Designing a minibinder against a Flavobacterium UspA domain-containing protein

Target, a UspA domain-containing protein from Flavobacterium: MKIILATDGSPFSLAMIKEFASRPLPSNTTVKIISVYEGTNLMNLAPMGVLTEHYDNEEINSSKFADNAVAEALKIIRNKKPELSIVTSIIEGVAKTVIVEEAEKFDADLIVLGSHGYGMIDRFLLGSVSQSVALHANCSVEIVRNKTE

Starting binder: MSAKEYLRMLAKMTAEEFVEKYENEPGVKELIEQLEEVQKKGVEVLFRVLENGTIIIIFILKR

Co-folded model of the target and the binder:
């Protein structure tokens, strides 16, 4: 079974990963852990100089944050499932689009993600990324919503 | 075991059972509204509620 596991390092994603790590998985399962980070685009560029340096630093920090999110997820899952086949990737782009595209490239049977991302204070059980993935994915989708305290 | 079989084993209740049991819980009405668009695409929606209050929502693609 081929599973995409999407994480952004948020408390919702970490709670989802801990639940995923604790459940039994089918034999011969491969998990691809991904994190999507936003890059700089031309419409967001400010005048050359100061803001260009600022955007470069923000992109580098976003990429490192995505690396840390994937590394944390890998550590949690490997602790519970030391022999599970796991690959990891960070991808620049728009999360709701990238997650669906990566699932197609991986030939995933299942996408697993948390219900919300960073900074979401929302009465809804689903954030915009998870709702969009459920609408547009060409495979089965699982959304894990943990209660916040 | 297929992905669909795994997901059905993971899930413990149908969408109807979930609504009947939890409709008065905070956020469930909003969830039902969010799911209407997905259900129109012929996706089977199943649920599992863990004792710690975690909700697992499973969308099984018909294939």
């Amino acid at each position: 079974m081929k599973i995409i596991l999407a994480t952004d390092g948020s408390p919702f994603s970490l709670a989802m990963i801990k639940e995923f790590a604790s459940r039994p998985l089918p034999s011969n399962t491969t998990v691809k852990i991904i994190s999507v980070y936003e890059g700089t685009n031309l419409m967001n560029l400010a005048p050359m100089g100061v803001l260009t340096e600022h955007y470069d630093n923000e992109e580098i920090n976003s990429s490192k944050f995505a690396d840390n999110a994937v590394a944390e997820a890998l550590k949690i899952i490997r602790n519970k499932k030391p022999e599970l086949s796991i690959v990891t990737s960070i991808i620049e782009g728009v999360a709701k689009t990238v997650i669906v595209e990566e699932a197609e490239k991986f030939d995933a049977d299942l996408i697993v993600l948390g219900s919300h991302g960073y900074g979401m204070i929302d009465r809804f059980l689903l954030g915009s990324v998870s709702q969009s993935v459920a609408l547009h994915a060409n495979c089965s989708v699982e959304i894990v919503r943990n209660k916040t305290e | 075991m297929s992905a669909k079989e795994y997901l059905r084993m993971l899930a413990k209740m149908t969408a109807e059972e979930f609504v009947e049991k939890y409709e008065n819980e905070p956020g469930v009405k909003e969830l039902i509204e969010q799911l209407e668009e997905v259900q129109k695409k012929g996706v089977e929606v199943l649920f599992r509620v863990l004792e710690n209050g975690t909700i697992i929502i499973i969308f099984i693609l018909k294939r």

Every structure and binding outcome described here came from computation, not from experiment.

The L7Q+I55M variant was predicted to underperform the starting binder, which remained the working design. In the binder's first helix, Q7 still rested on target L110 and added a hydrogen bond to target S140. In its third strand, M55 kept the backbone pairing with target R145. The new bond may not have repaid placing a polar group against leucine.

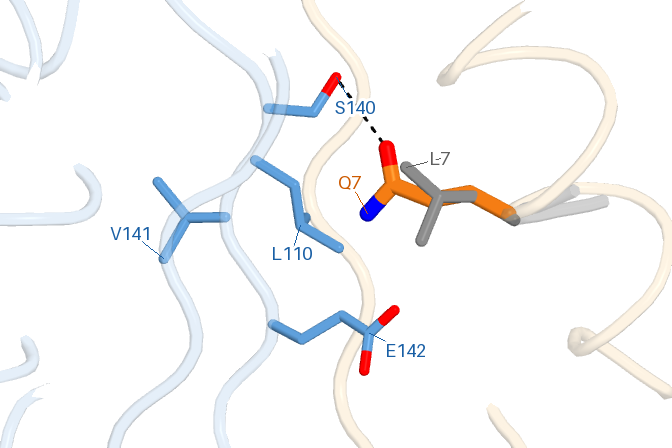
L7Q near target L110 and S140, with the old side chain gray, the new one orange and target residues blue. Each close-up shows one of several predicted models, with close polar atoms joined by dashes; the text goes by what most predictions agree on, which may be fewer bonds.

The predicted affinity of G27D+I57Y came out ahead, making it the working design. Loop residue G27 had only grazed the target, whereas D27 hydrogen-bonded to the target's R123 backbone and touched its L125. Y57 kept the strand pairing with target I143 while packing against target L126 and I143 and bonding to the target's F124 backbone. Either mutation, or both, may have helped by securing this target loop.

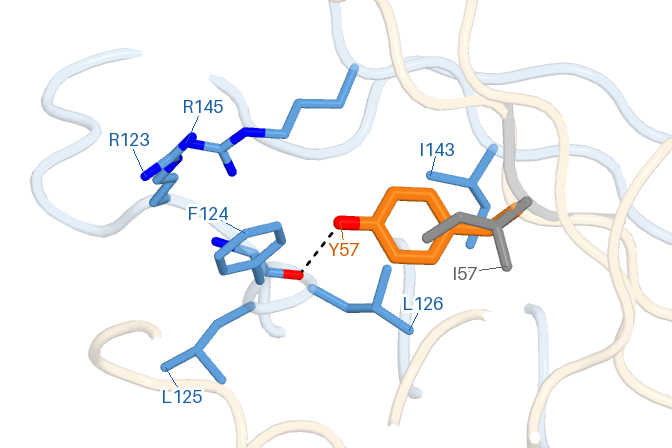
I57Y with target F124, L126 and I143.

In simulations, Q34K+Y57I was predicted to bind less favorably than the working design. In the binder's third helix, K34 lost glutamine's hydrogen bonds to target Q131 and the target's L126 backbone, while I57 gave up tyrosine's side-chain contacts. Both losses plausibly loosened the same loop.

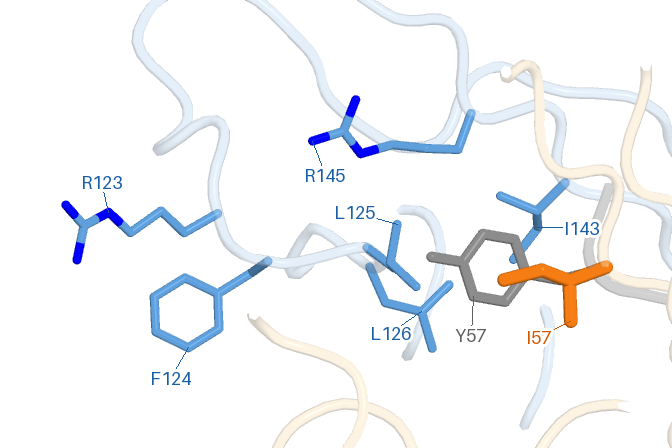
Y57I with target F124, L126 and I143.

Modelled binding of Y6W+F59I fell short of the working design's. In the first helix, W6 packed more broadly but lost tyrosine's hydrogen bonds to target R23 and the target's P24 backbone. On the strand, I59 no longer reached target I143. Either loss could have been responsible.

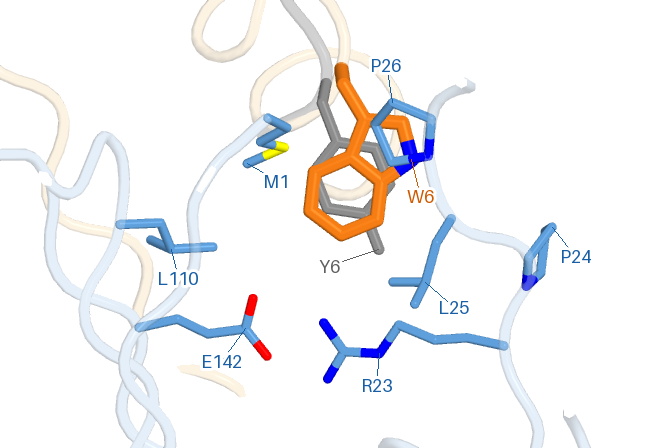
Y6W with target M1, R23, P24 and P26.

The computed affinity of A3E+Y57I, set against the working design, came out behind. E3, in the first helix, bonded to target S140 but brought its negative charge near target D109. That likely repulsion accompanied another loss of tyrosine's hold on the target loop.

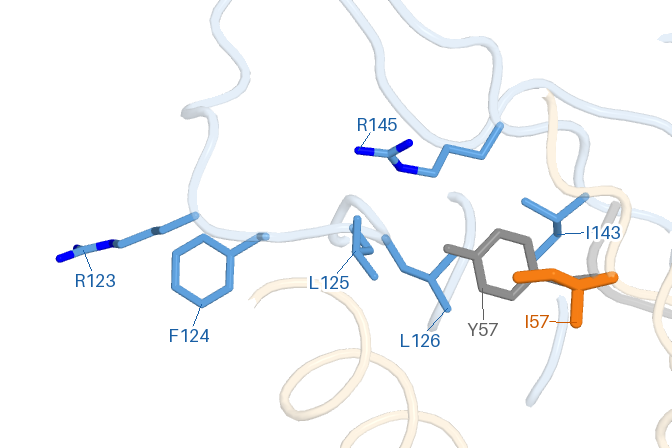
Y57I beside target residues R123 to L126.

In the modelled complex, L31Y bound far less favorably than the working design. This third-helix residue moved from target F124 to target L125, and binder F18 and Y22 also lost contact with F124. The larger ring probably disrupted the cluster around that phenylalanine.

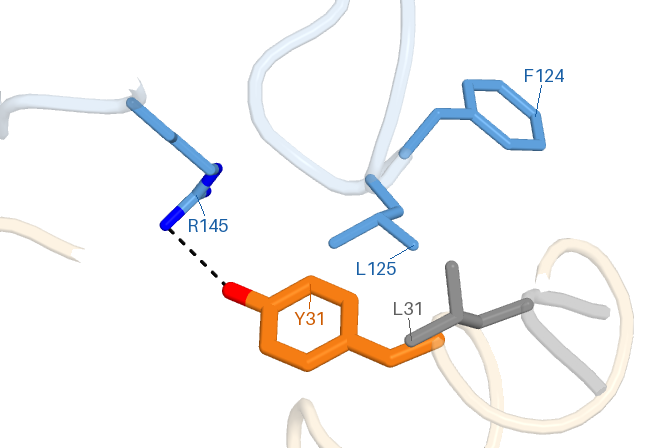
L31Y with target F124 and L125.

I58K was predicted to bind less well than the working design. Strand residue I58 had only brushed target V141, whereas lysine formed a salt bridge with target E142. The contacts did not explain the decline well; losing a β-branched, strand-favoring residue may have mattered.

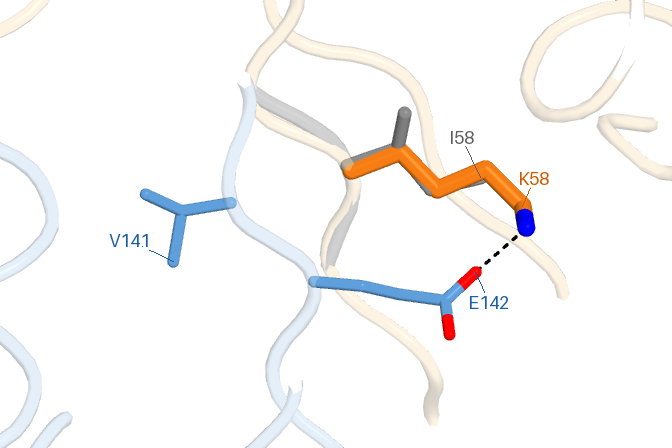
I58K with target V141 and E142.

The expected affinity of I56V+F59E came out far behind the working design's. V56 added contact with target V144, but E59 kept only its backbone pairing, abandoning target A134, V141 and I143. A carboxylate is poorly suited to such a hydrophobic patch, making F59E the likelier cause.

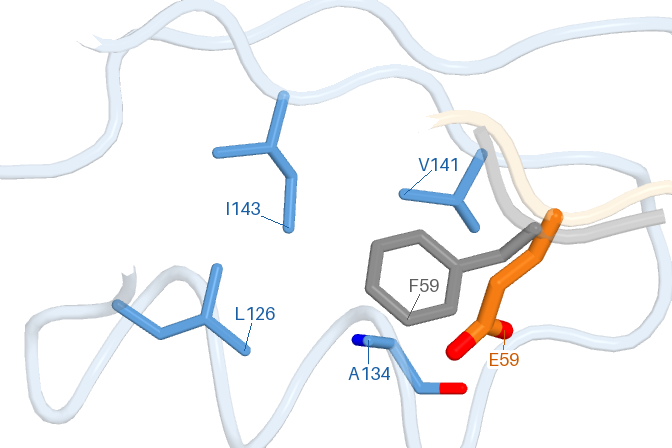
F59E with target A134, V141 and I143.

In simulations, Q34K+T54D was predicted to bind far less favorably than the working design. K34 made no lasting contact. On the strand, D54 exchanged a hydrogen bond to target N146 for one to the target's K147 backbone. Q34K had now appeared in two variants that fared poorly, suggesting that glutamine mattered, though neither isolated it.

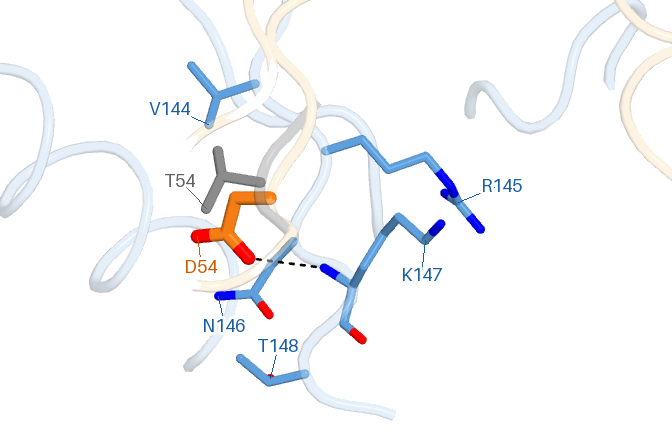
T54D with target N146 and K147.

Predicted binding of I55E greatly underperformed the working design. The glutamate formed salt bridges with target R145 and K147, but isoleucine's packing against target F124 disappeared, as did that of binder F18, Y22 and E25. Charge pairs apparently could not replace burial of this ring.

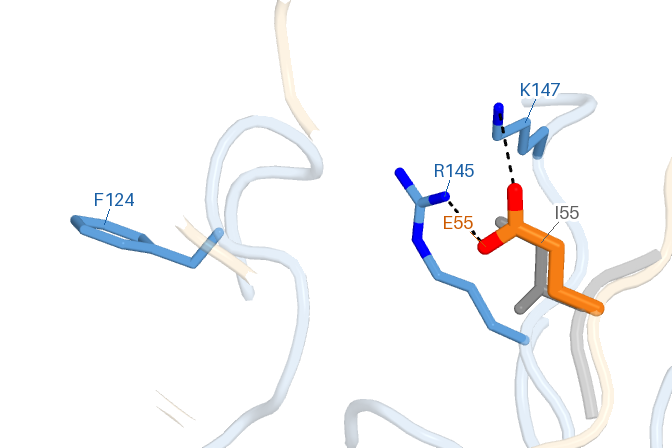
I55E with target F124, R145 and K147.

The computed affinity of L10Y came out about even with the working design's. In the first helix, leucine had hardly reached the target, while tyrosine bonded to target E19 and lay against target R23. These contacts brought no clear benefit, and the mutation was not kept.

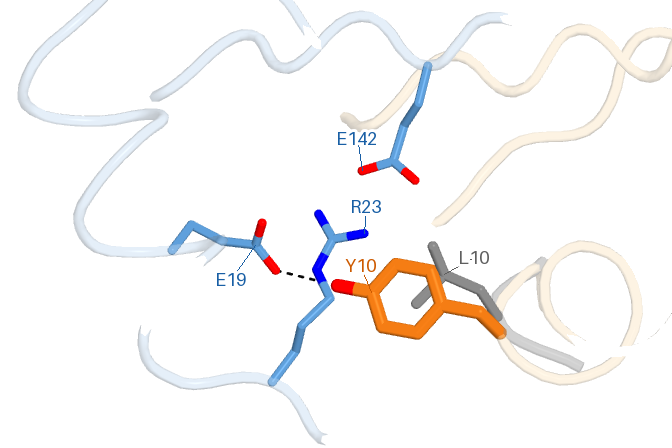
L10Y with target E19 and R23.

In the modelled complex, Y6W+I56L bound about as favorably as the working design, which stayed unchanged. W6 lost tyrosine's hydrogen bonds but lay against target M1, P24, L25 and P26, while position 56 switched from target E142 to target V144. Nonpolar packing may have offset the lost bonds.

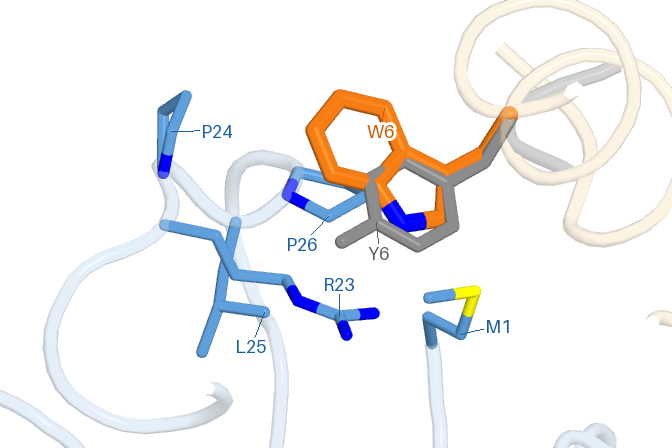
Y6W with target M1, P24, L25 and P26.

A3Y trailed the working design in predicted binding. Tyrosine touched target M1 and D109, just as alanine had, while binder Y6 lost its hydrogen bond to target R23. The extra bulk found no new partner and may have nudged the helix.

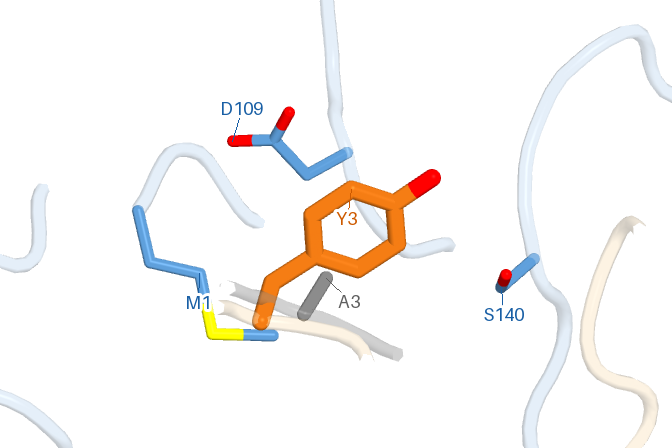
A3Y with target M1 and D109.

The expected affinity of E37L was roughly level with the working design's, and the mutation was dropped. Both side chains at this third-helix position only skimmed target Q131 and L135, probably too lightly for their chemistry to matter.

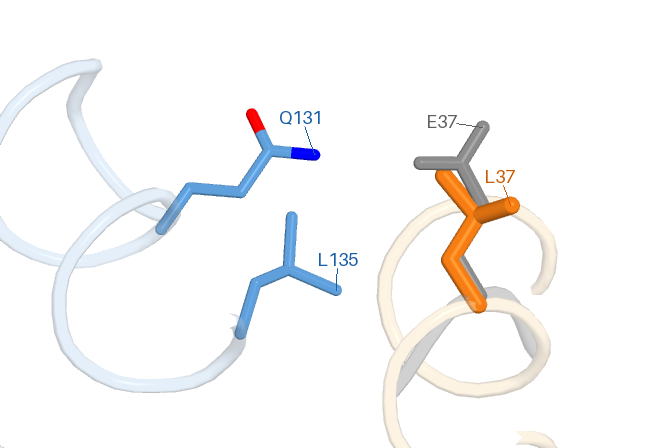
E37L with target Q131 and L135.

In the computed complex, Y6D bound far less favorably than the working design. The short, charged aspartate scarcely reached target M1 and P26 and made none of tyrosine's hydrogen bonds. Since tryptophan was tolerated in one pairing, a large aromatic surface seemed the main requirement here.

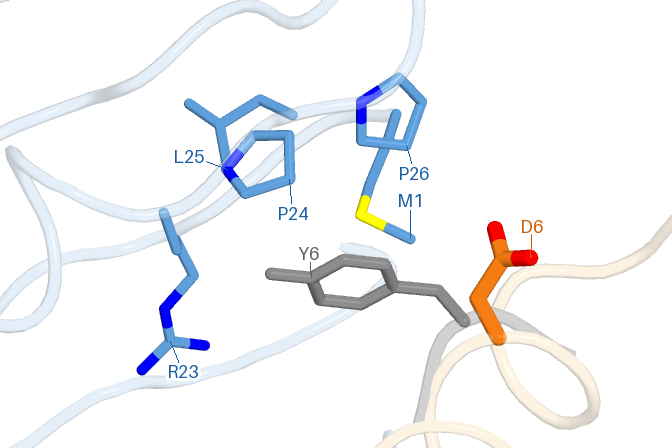
Y6D with target M1, R23 and P26.

Modelled binding of I60G fell far below the working design's. Neither residue made much contact with target S140, yet binder D27 and Q34 lost hydrogen bonds elsewhere. The effect was probably indirect, with flexible glycine destabilizing the third strand.

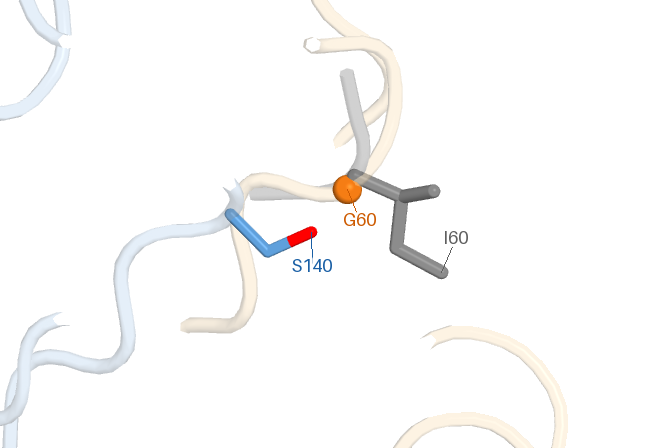
I60G with target S140.

The predicted affinity of L7W+I56T came out behind the working design's. W7 reached target S140 as well as target L110, and the binder shifted, with T56 leaving target E142 to pair with target R145. Binder A3 lost contact with target M1 and D109, perhaps because tryptophan displaced the first helix.

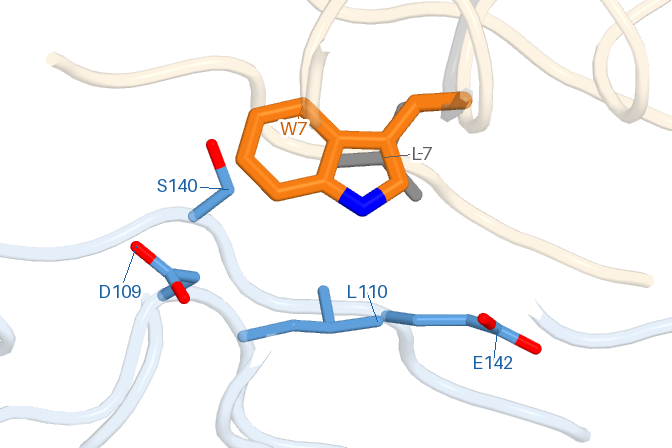
L7W with target L110 and S140.

In the modelled complex, K41F+I60G bound far less favorably than the working design. In the third helix, F41 lost lysine's faint contact with target L135. G60 made a backbone hydrogen bond to target S140, but binder F18 and Y22 left target F124. Given its effect alone, I60G could have accounted for the decline.

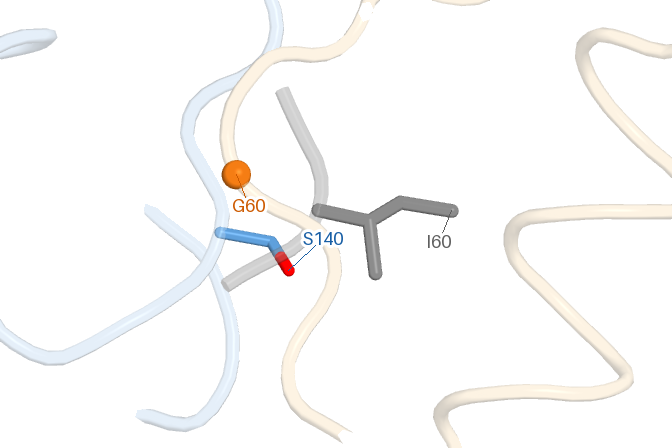
I60G beside target S140.

L50I was predicted to outperform the working design and replaced it. In the second strand, leucine had touched target E19, whereas isoleucine made no persistent contact. The binder shifted, however, and its third strand slipped by one residue: I56, I58 and I60 took over the backbone pairing with target R145, I143 and V141. Binder Y57 now bonded to target E19, and binder Y6 and L31 gained packing against target L110 and L126, respectively. The benefit probably arose from this rearrangement, although a similar shift had not rescued L7W+I56T.

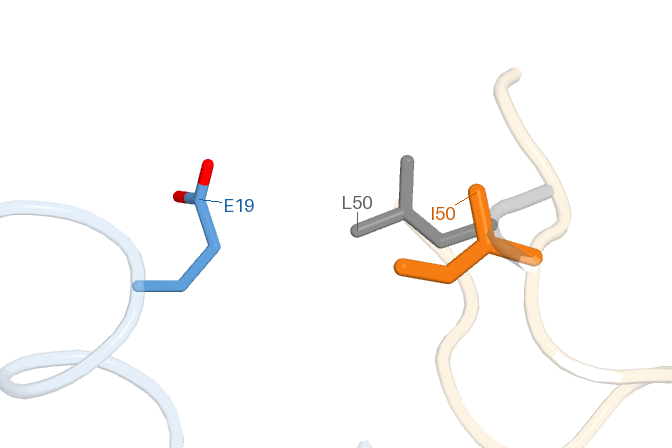
L50I with target E19.

The best design overall carried G27D+L50I+I57Y: MSAKEYLRMLAKMTAEEFVEKYENEPDVKELIEQLEEVQKKGVEVLFRVIENGTIIYIFILKR

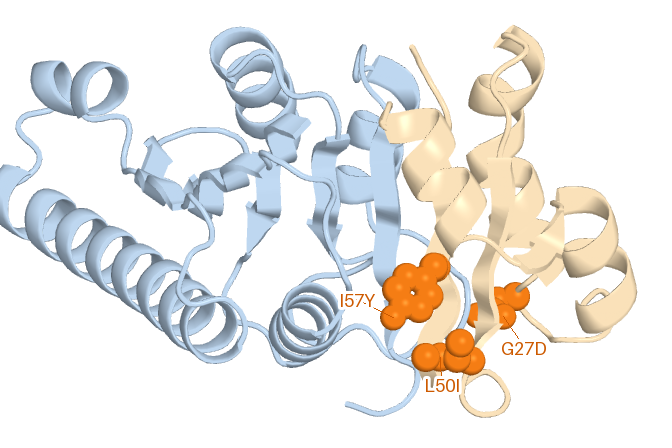
The final complex, with the target pale blue, the binder pale orange and the side chains changed by G27D+L50I+I57Y as orange spheres.

The predictions favored a binder that paired a strand with the target's V141 to R145 edge and covered the nearby nonpolar surface. Binder positions 55 to 60 were best served by hydrophobic, strand-forming side chains, with F59, or I60 after the shift, covering target A134 and V141. Tyrosine at 57 appeared in both improved designs, though its partners depended on the strand's alignment.

They also favored a close hold on the target's R123 to L126 loop, with hydrogen bonds from binder D27 and Q34, and with binder F18, Y22 and L31 enclosing target F124. The first helix did best with a large aromatic at position 6 against target M1 and P26, a small residue at 3 and leucine at 7.

The changes to avoid, by these predictions, were charge or glycine within binder positions 55 to 60, added bulk at 3 or 31, and loss of the ring at 6. New salt bridges and hydrogen bonds did not by themselves improve computed binding, especially when hydrophobic packing was given up to make them.